# Substitutions in a nanobody designed against a TcpQ domain-containing protein

Target, a TcpQ domain-containing protein from Gammaproteobacteria (possibly a single domain of it): MPQVWTAEVGSTLRDSVEEWAKKARWRVIWAQEDLNYPIKAPLHFEGSFQEAIEQLFPLYDNAPRSFVVNGSEGSQSVLYVAERKKK

Starting nanobody: QLQLVETGGGLVKPGGSLRLSCVVSGFLFRLSTIAWVRQAPGKELEWVSSIRGNGGSTYYEDSVKGRFTISTDNAKNTLYLQMSSLKPEDTAVYYCARGPYGATDDLGLFFHWGQGTQVTVSS

A model of the two together, with the target as the first chain:
Amino acid sequence: MPQVWTAEVGSTLRDSVEEWAKKARWRVIWAQEDLNYPIKAPLHFEGSFQEAIEQLFPLYDNAPRSFVVNGSEGSQSVLYVAERKKK
Amino acid sequence: QLQLVETGGGLVKPGGSLRLSCVVSGFLFRLSTIAWVRQAPGKELEWVSSIRGNGGSTYYEDSVKGRFTISTDNAKNTLYLQMSSLKPEDTAVYYCARGPYGATDDLGLFFHWGQGTQVTVSS
């Protein structure tokens, strides 16, 4: 059964990621509290949580403050989201 | 446990071509950046090229743009570096490395490394 991941206008990137992670039993570490973006168009992805995240974050590659993202799978899966510092 | 194994190095004349491979085992190319990094004799590590995710955005150090191409084959869990127009200054041990998505050229963020493969460009 394919999983479906949606983000709605009126929500934020962080809220969407945290909602998805909760369903997937992943923990999220969101390192910069002030780094967030509103969802400006409905988003719809199919697949695993990891496949959804892989499709989501590239949409922000050209954002003013961009991301580094690391996923670690194990006894407790963790998604780490932080700001990529520009040079 | 993730393992990275580089192959394809060797001796080549200036102007020649070589394709490096990095086979990734244990963990798929997800939520990460995979890079080629090289170390010439007596020199520090130098970032060469990166690719995000499964065939995502590609990035190149200025001196290799137009000569090197990074790519992936997801069916084989393999990263490639196609090198052409090789120069003696390209002589180095070439490493495959994995870091977080978005790492690009920041060597300090890469935490999984292969053992390296030697490329020698000899006139």

The site spans a helical face around target Glu54 and Phe57, a strand carrying Val68 to Asn70, and loop residues including Asp61 and Arg84. The binder's CDR1 meets the helix, CDR2 reaches Asp61, and CDR3 lies against the strand and extends toward Arg84. Numbering is sequential along each chain and follows no antibody scheme. All structures and binding effects described here are computed, not measured.

Trial 1. The starting design, as first incumbent, receives N54R and Y101R. Binder Asn54 grazes target Glu54. Binder Tyr101 packs against target Phe57, Pro58 and Val69, hydrogen-bonds to Asp61, and pairs backbones with Val69. Predicted binding is far weaker, and the variant has no reliable pose. Arginine probably substitutes poorly for an aromatic ring on this largely nonpolar patch, although its effect is not isolated.

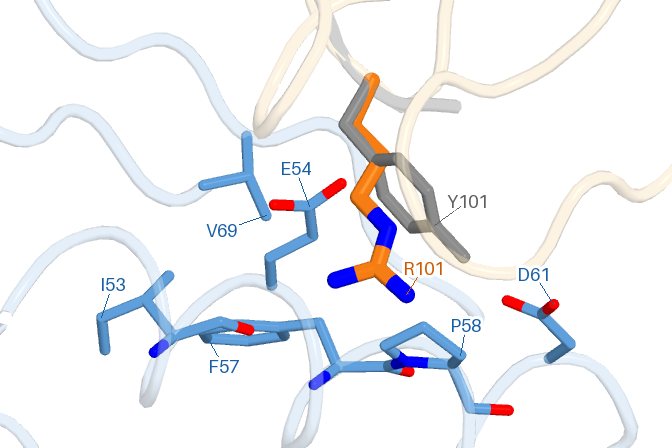
Y101R laid onto the incumbent's pose, with the old side chain gray, the new one orange, and target residues including Phe57, Pro58 and Asp61 blue. Each close-up shows one of several predicted models, with close polar atoms joined by dashes; some don't hold up in repeat predictions, and the text doesn't count them.

Trial 2. Y101R is now paired with R52T, which removes the binder's salt bridge to target Asp61. This variant is much less likely to bind, by the model, and cannot be placed with confidence. Any attraction between the new Arg101 and target Asp61 apparently fails to make up for what is lost.

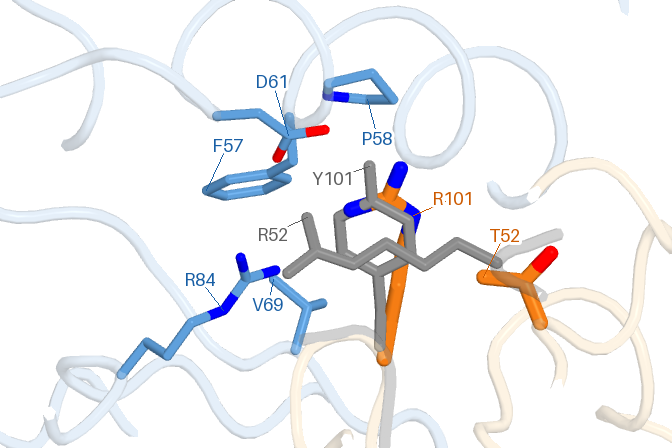
Y101R and R52T with target Phe57, Pro58, Asp61, Val69 and Arg84.

Trial 3. P100S and Y101H replace the binder proline resting on target Asn70 and the adjacent tyrosine. The result is far weaker predicted binding, with no dependable pose. Histidine is aromatic but shorter and more polar than tyrosine, and serine may loosen a loop that proline constrains.

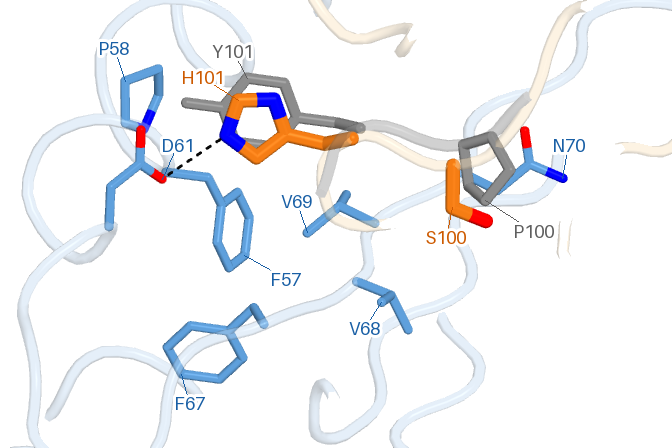
Y101H and P100S with target Phe57, Asp61, Val69 and Asn70.

Trial 4. I34L, at a binder position without steady target contact, accompanies Y101R. Predicted binding is again far weaker and the pose is unresolved. Since the companion substitution is conservative, this is the clearest suggestion that the interface depends on binder Tyr101.

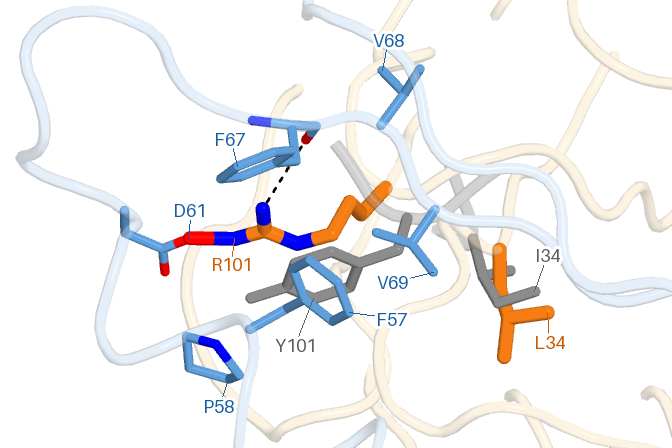
Y101R and I34L with target Phe57, Pro58, Asp61 and Val69.

Trial 5. N54A and A103D alter lightly engaged binder residues: Asn54 beside target Glu54, and Ala103 beside target Val68 and Arg84. By the model, the variant is far less likely to bind. No trustworthy pose is available to explain this, but aspartate may be too large or too charged for this part of CDR3, despite the nearby arginine.

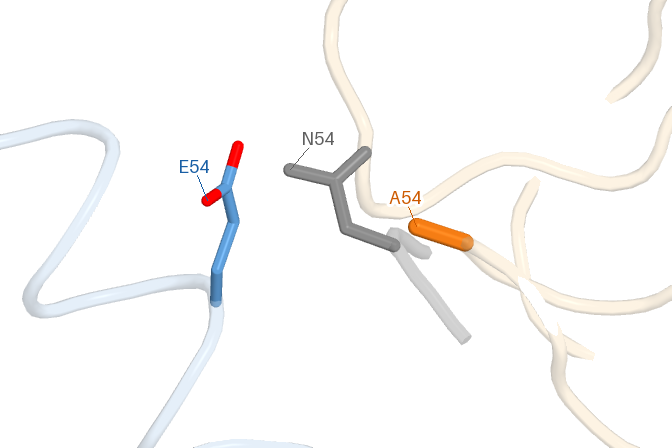
N54A beside target Glu54.

Trial 6. F27P removes a binder ring lying against target Glu73, while G102D replaces a glycine whose backbone hydrogen-bonds to target Arg84. Predicted binding becomes much weaker, with no settled placement. Proline could distort CDR1, or a side chain at position 102 could crowd the turn after binder Tyr101.

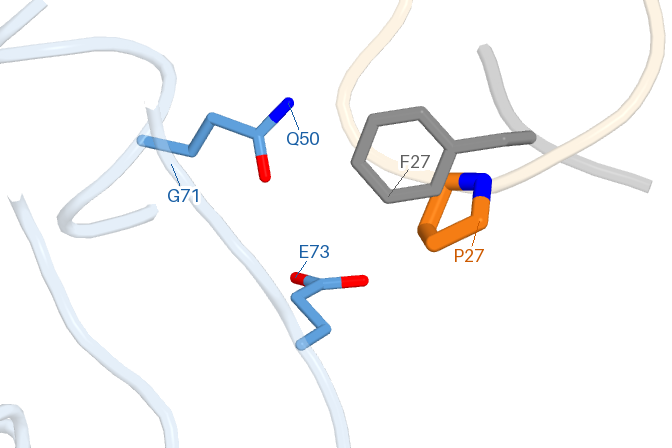
F27P laid onto the incumbent's pose, with target Gln50, Gly71 and Glu73.

Trial 7. R30S removes the binder's salt bridges to target Glu51 and Glu54, and G102S adds a small side chain at the glycine facing target Arg84. The pair gives far weaker predicted binding and no reliable geometry. Lost charge pairing may contribute, or position 102 may need glycine's small size and backbone freedom.

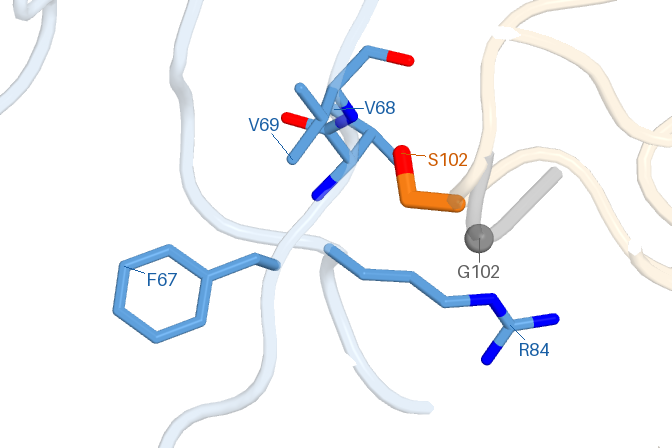
G102S laid onto the incumbent's pose, with target Phe67, Val68, Val69 and Arg84.

Trial 8. R30G and R52E replace the binder arginine paired with target Glu51 and Glu54 and the one paired with Asp61. The variant is less likely to bind, by the model, though the drop is smaller than in earlier trials. Its pose is uncertain. A more negative binder plausibly suits this acidic surface poorly.

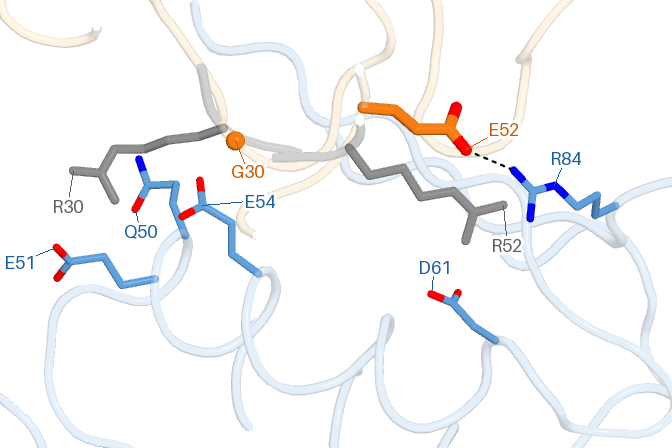
R30G and R52E with target Glu51, Glu54 and Asp61.

Trial 9. R30W exchanges the same salt-bridging Arg30 for tryptophan, and F111Y adds a hydroxyl to the binder ring on target Asn70. Predicted binding is essentially unchanged, so the starting design remains the incumbent. Trp30 packs against target Trp26, Gln50, Ile53, Glu54, Gly71 and Leu79, and its backbone hydrogen-bonds to Glu54. Tyr111 only brushes Asn70, and binder Phe27 leaves target Glu73. The new packing may roughly offset the losses.

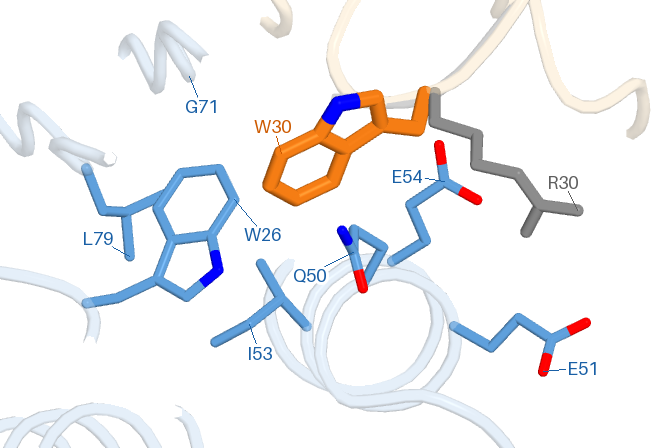
R30W with target Trp26, Gln50, Glu51, Ile53, Glu54, Gly71 and Leu79.

Trial 10. R52M and S57K change binder Arg52, which forms a salt bridge with target Asp61, and Ser57, which skims it. Predicted binding is stronger, and both substitutions enter the incumbent. Neither new residue holds a steady target contact, but binder Asp105 gains a salt bridge to target Lys87. The Arg52 bridge thus appears dispensable, and the benefit may be indirect.

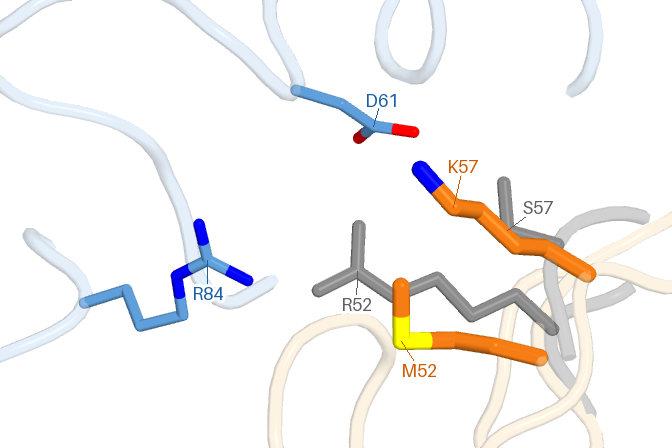
R52M and S57K with target Asp61 and Arg84.

Trial 11. D106Y and L109V replace binder Asp106, which rests against target Lys87, and Leu109, which lightly touches target Val68. The model makes this variant far less likely to bind than the new incumbent. Neither replacement keeps a steady contact. The small lost contacts hardly explain so large a drop, but bulky tyrosine or β-branched valine might reshape CDR3.

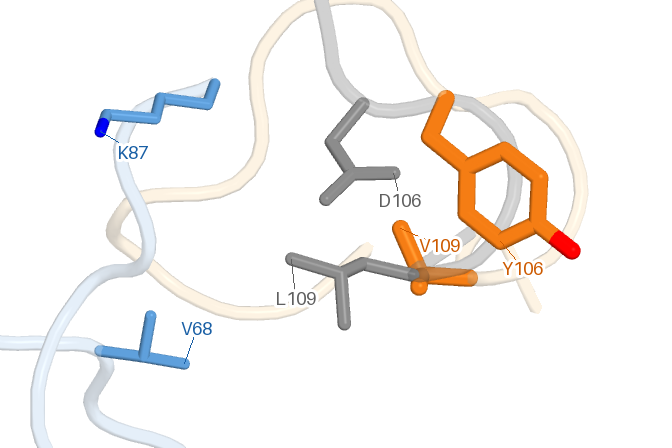
D106Y and L109V with target Val68 and Lys87.

Trial 12. L28W enlarges a binder residue with no steady target contact, and D106N neutralizes the aspartate beside target Lys87. The variant is more likely to bind, by the model, and becomes the incumbent. Trp28 just reaches target Gln50, while Asn106 has no lasting contact. These contacts do not account for the gain.

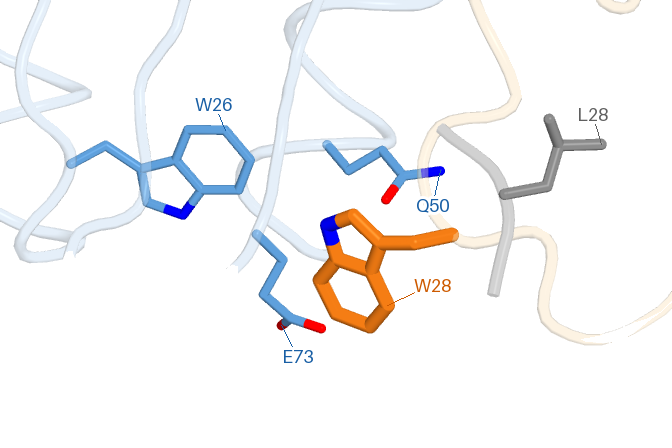
L28W with target Trp26, Gln50 and Glu73.

Trial 13. W28L restores the binder's leucine near target Gln50, and L109I alters the side chain grazing target Val68. Predicted binding is far weaker, without a credible pose. Losing tryptophan may matter, but earlier incumbents carry Leu28, so suspicion also falls on Ile109, which is β-branched like the valine of trial 11.

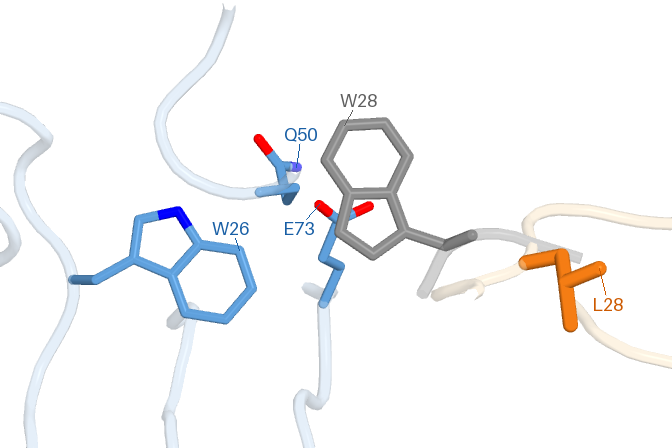
W28L with target Trp26, Gln50 and Glu73.

Trial 14. W28F shrinks the binder ring near target Gln50, and G102S replaces a glycine now in light contact with target Phe67, Val68 and Arg84. Binding is much less likely, by the model, and the placement is uncertain. Every variant lacking Gly102 has fared badly, which suggests a need for glycine, although the smaller ring may also contribute.

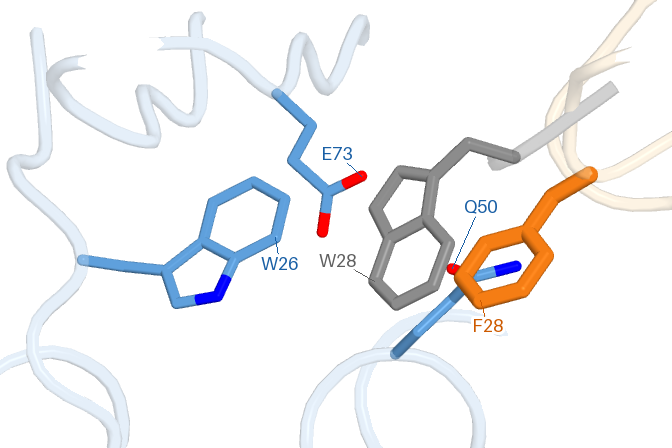
W28F laid onto the incumbent's pose, with target Trp26, Gln50 and Glu73.

Trial 15. G99L and P100L put leucines at binder Gly99, which has no steady target contact, and Pro100, which sits against target Asn70. Far weaker predicted binding follows, with no clear pose. Glycine and proline probably set the backbone shape that presents Tyr101 to the target strand.

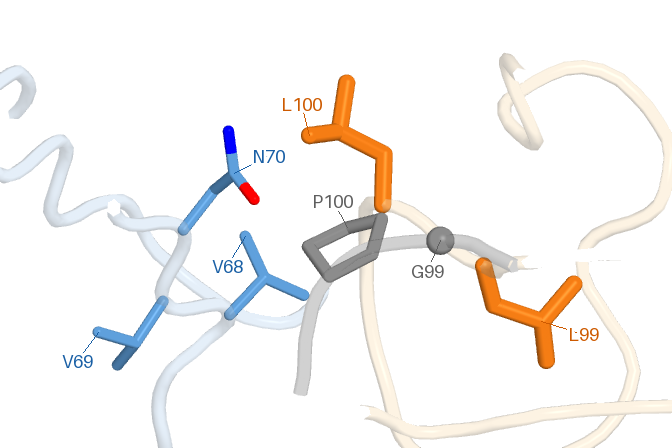
P100L and G99L laid onto the incumbent's pose, with target Val68, Val69 and Asn70.

Trial 16. N106D returns aspartate to a binder position now out of steady contact, and L109Y replaces the leucine skimming target Val68. Predicted binding is stronger, and the variant becomes the incumbent. Asp106 again meets target Lys87, while Tyr109 packs against Val68 and Arg84 and hydrogen-bonds to the Lys85 backbone. Elsewhere, binder Trp28 gains packing on target Gln50 and Ile53 and a hydrogen bond to Glu54, as binder Phe29 loses contact with target Trp26, Gln50 and Asn70. Tyrosine's reach and hydroxyl plausibly help, but neither substitution is tested alone.

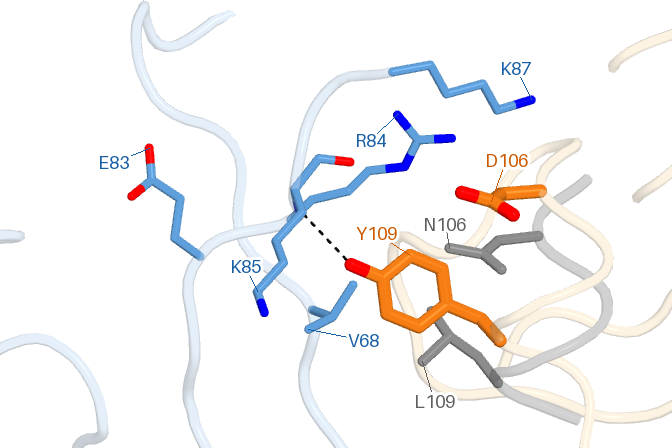
L109Y and N106D with target Val68, Glu83, Arg84, Lys85 and Lys87.

The best design overall is that of trial 16, which differs from the start by L28W, R52M, S57K and L109Y. Its predicted binding is far stronger than the starting design's, and its interface is modelled with confidence.

Final nanobody: QLQLVETGGGLVKPGGSLRLSCVVSGFWFRLSTIAWVRQAPGKELEWVSSIMGNGGKTYYEDSVKGRFTISTDNAKNTLYLQMSSLKPEDTAVYYCARGPYGATDDLGYFFHWGQGTQVTVSS

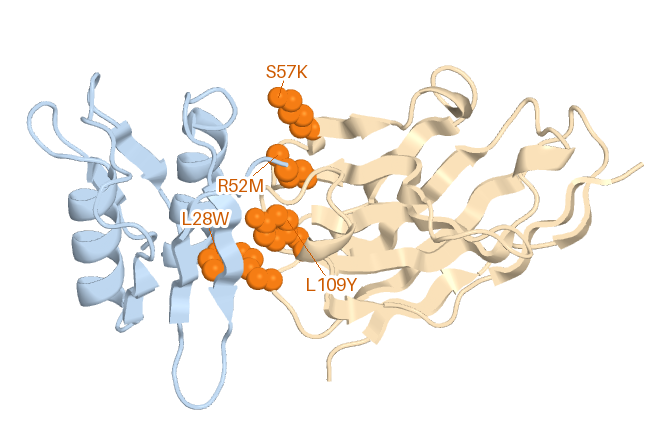
The final complex, with the target pale blue, the binder pale orange, and side chains that differ from the start as orange spheres.

Against this target, the predictions favor a CDR3 anchored by Tyr101. Its ring covers target Pro58 and Val69, it hydrogen-bonds to Asp61, and its backbone pairs with the strand. The flanking Gly99, Pro100, Gly102 and Ala103 appear best retained, with the last two offering backbone hydrogen bonds to target Arg84. Acidic binder residues at 105 and 106 suit target Arg84 and Lys87, and tyrosine at 109 spans from Val68 to the Lys85 backbone.

On the helical side, the predictions favor a large aromatic residue in CDR1. In the final model, binder Trp28 covers the patch around target Trp26, Ile53 and Leu79 that Trp30 occupies in trial 9. Binder Arg30 pairs with target Glu54, and Leu31 adds nonpolar packing, while position 52 needs no salt bridge.

The predictions disfavor arginine or histidine at binder position 101, larger or reshaped residues around it, β-branched residues at 109, and glutamate at 52 combined with loss of Arg30. Because every trial makes two substitutions, these preferences for single positions remain inferences.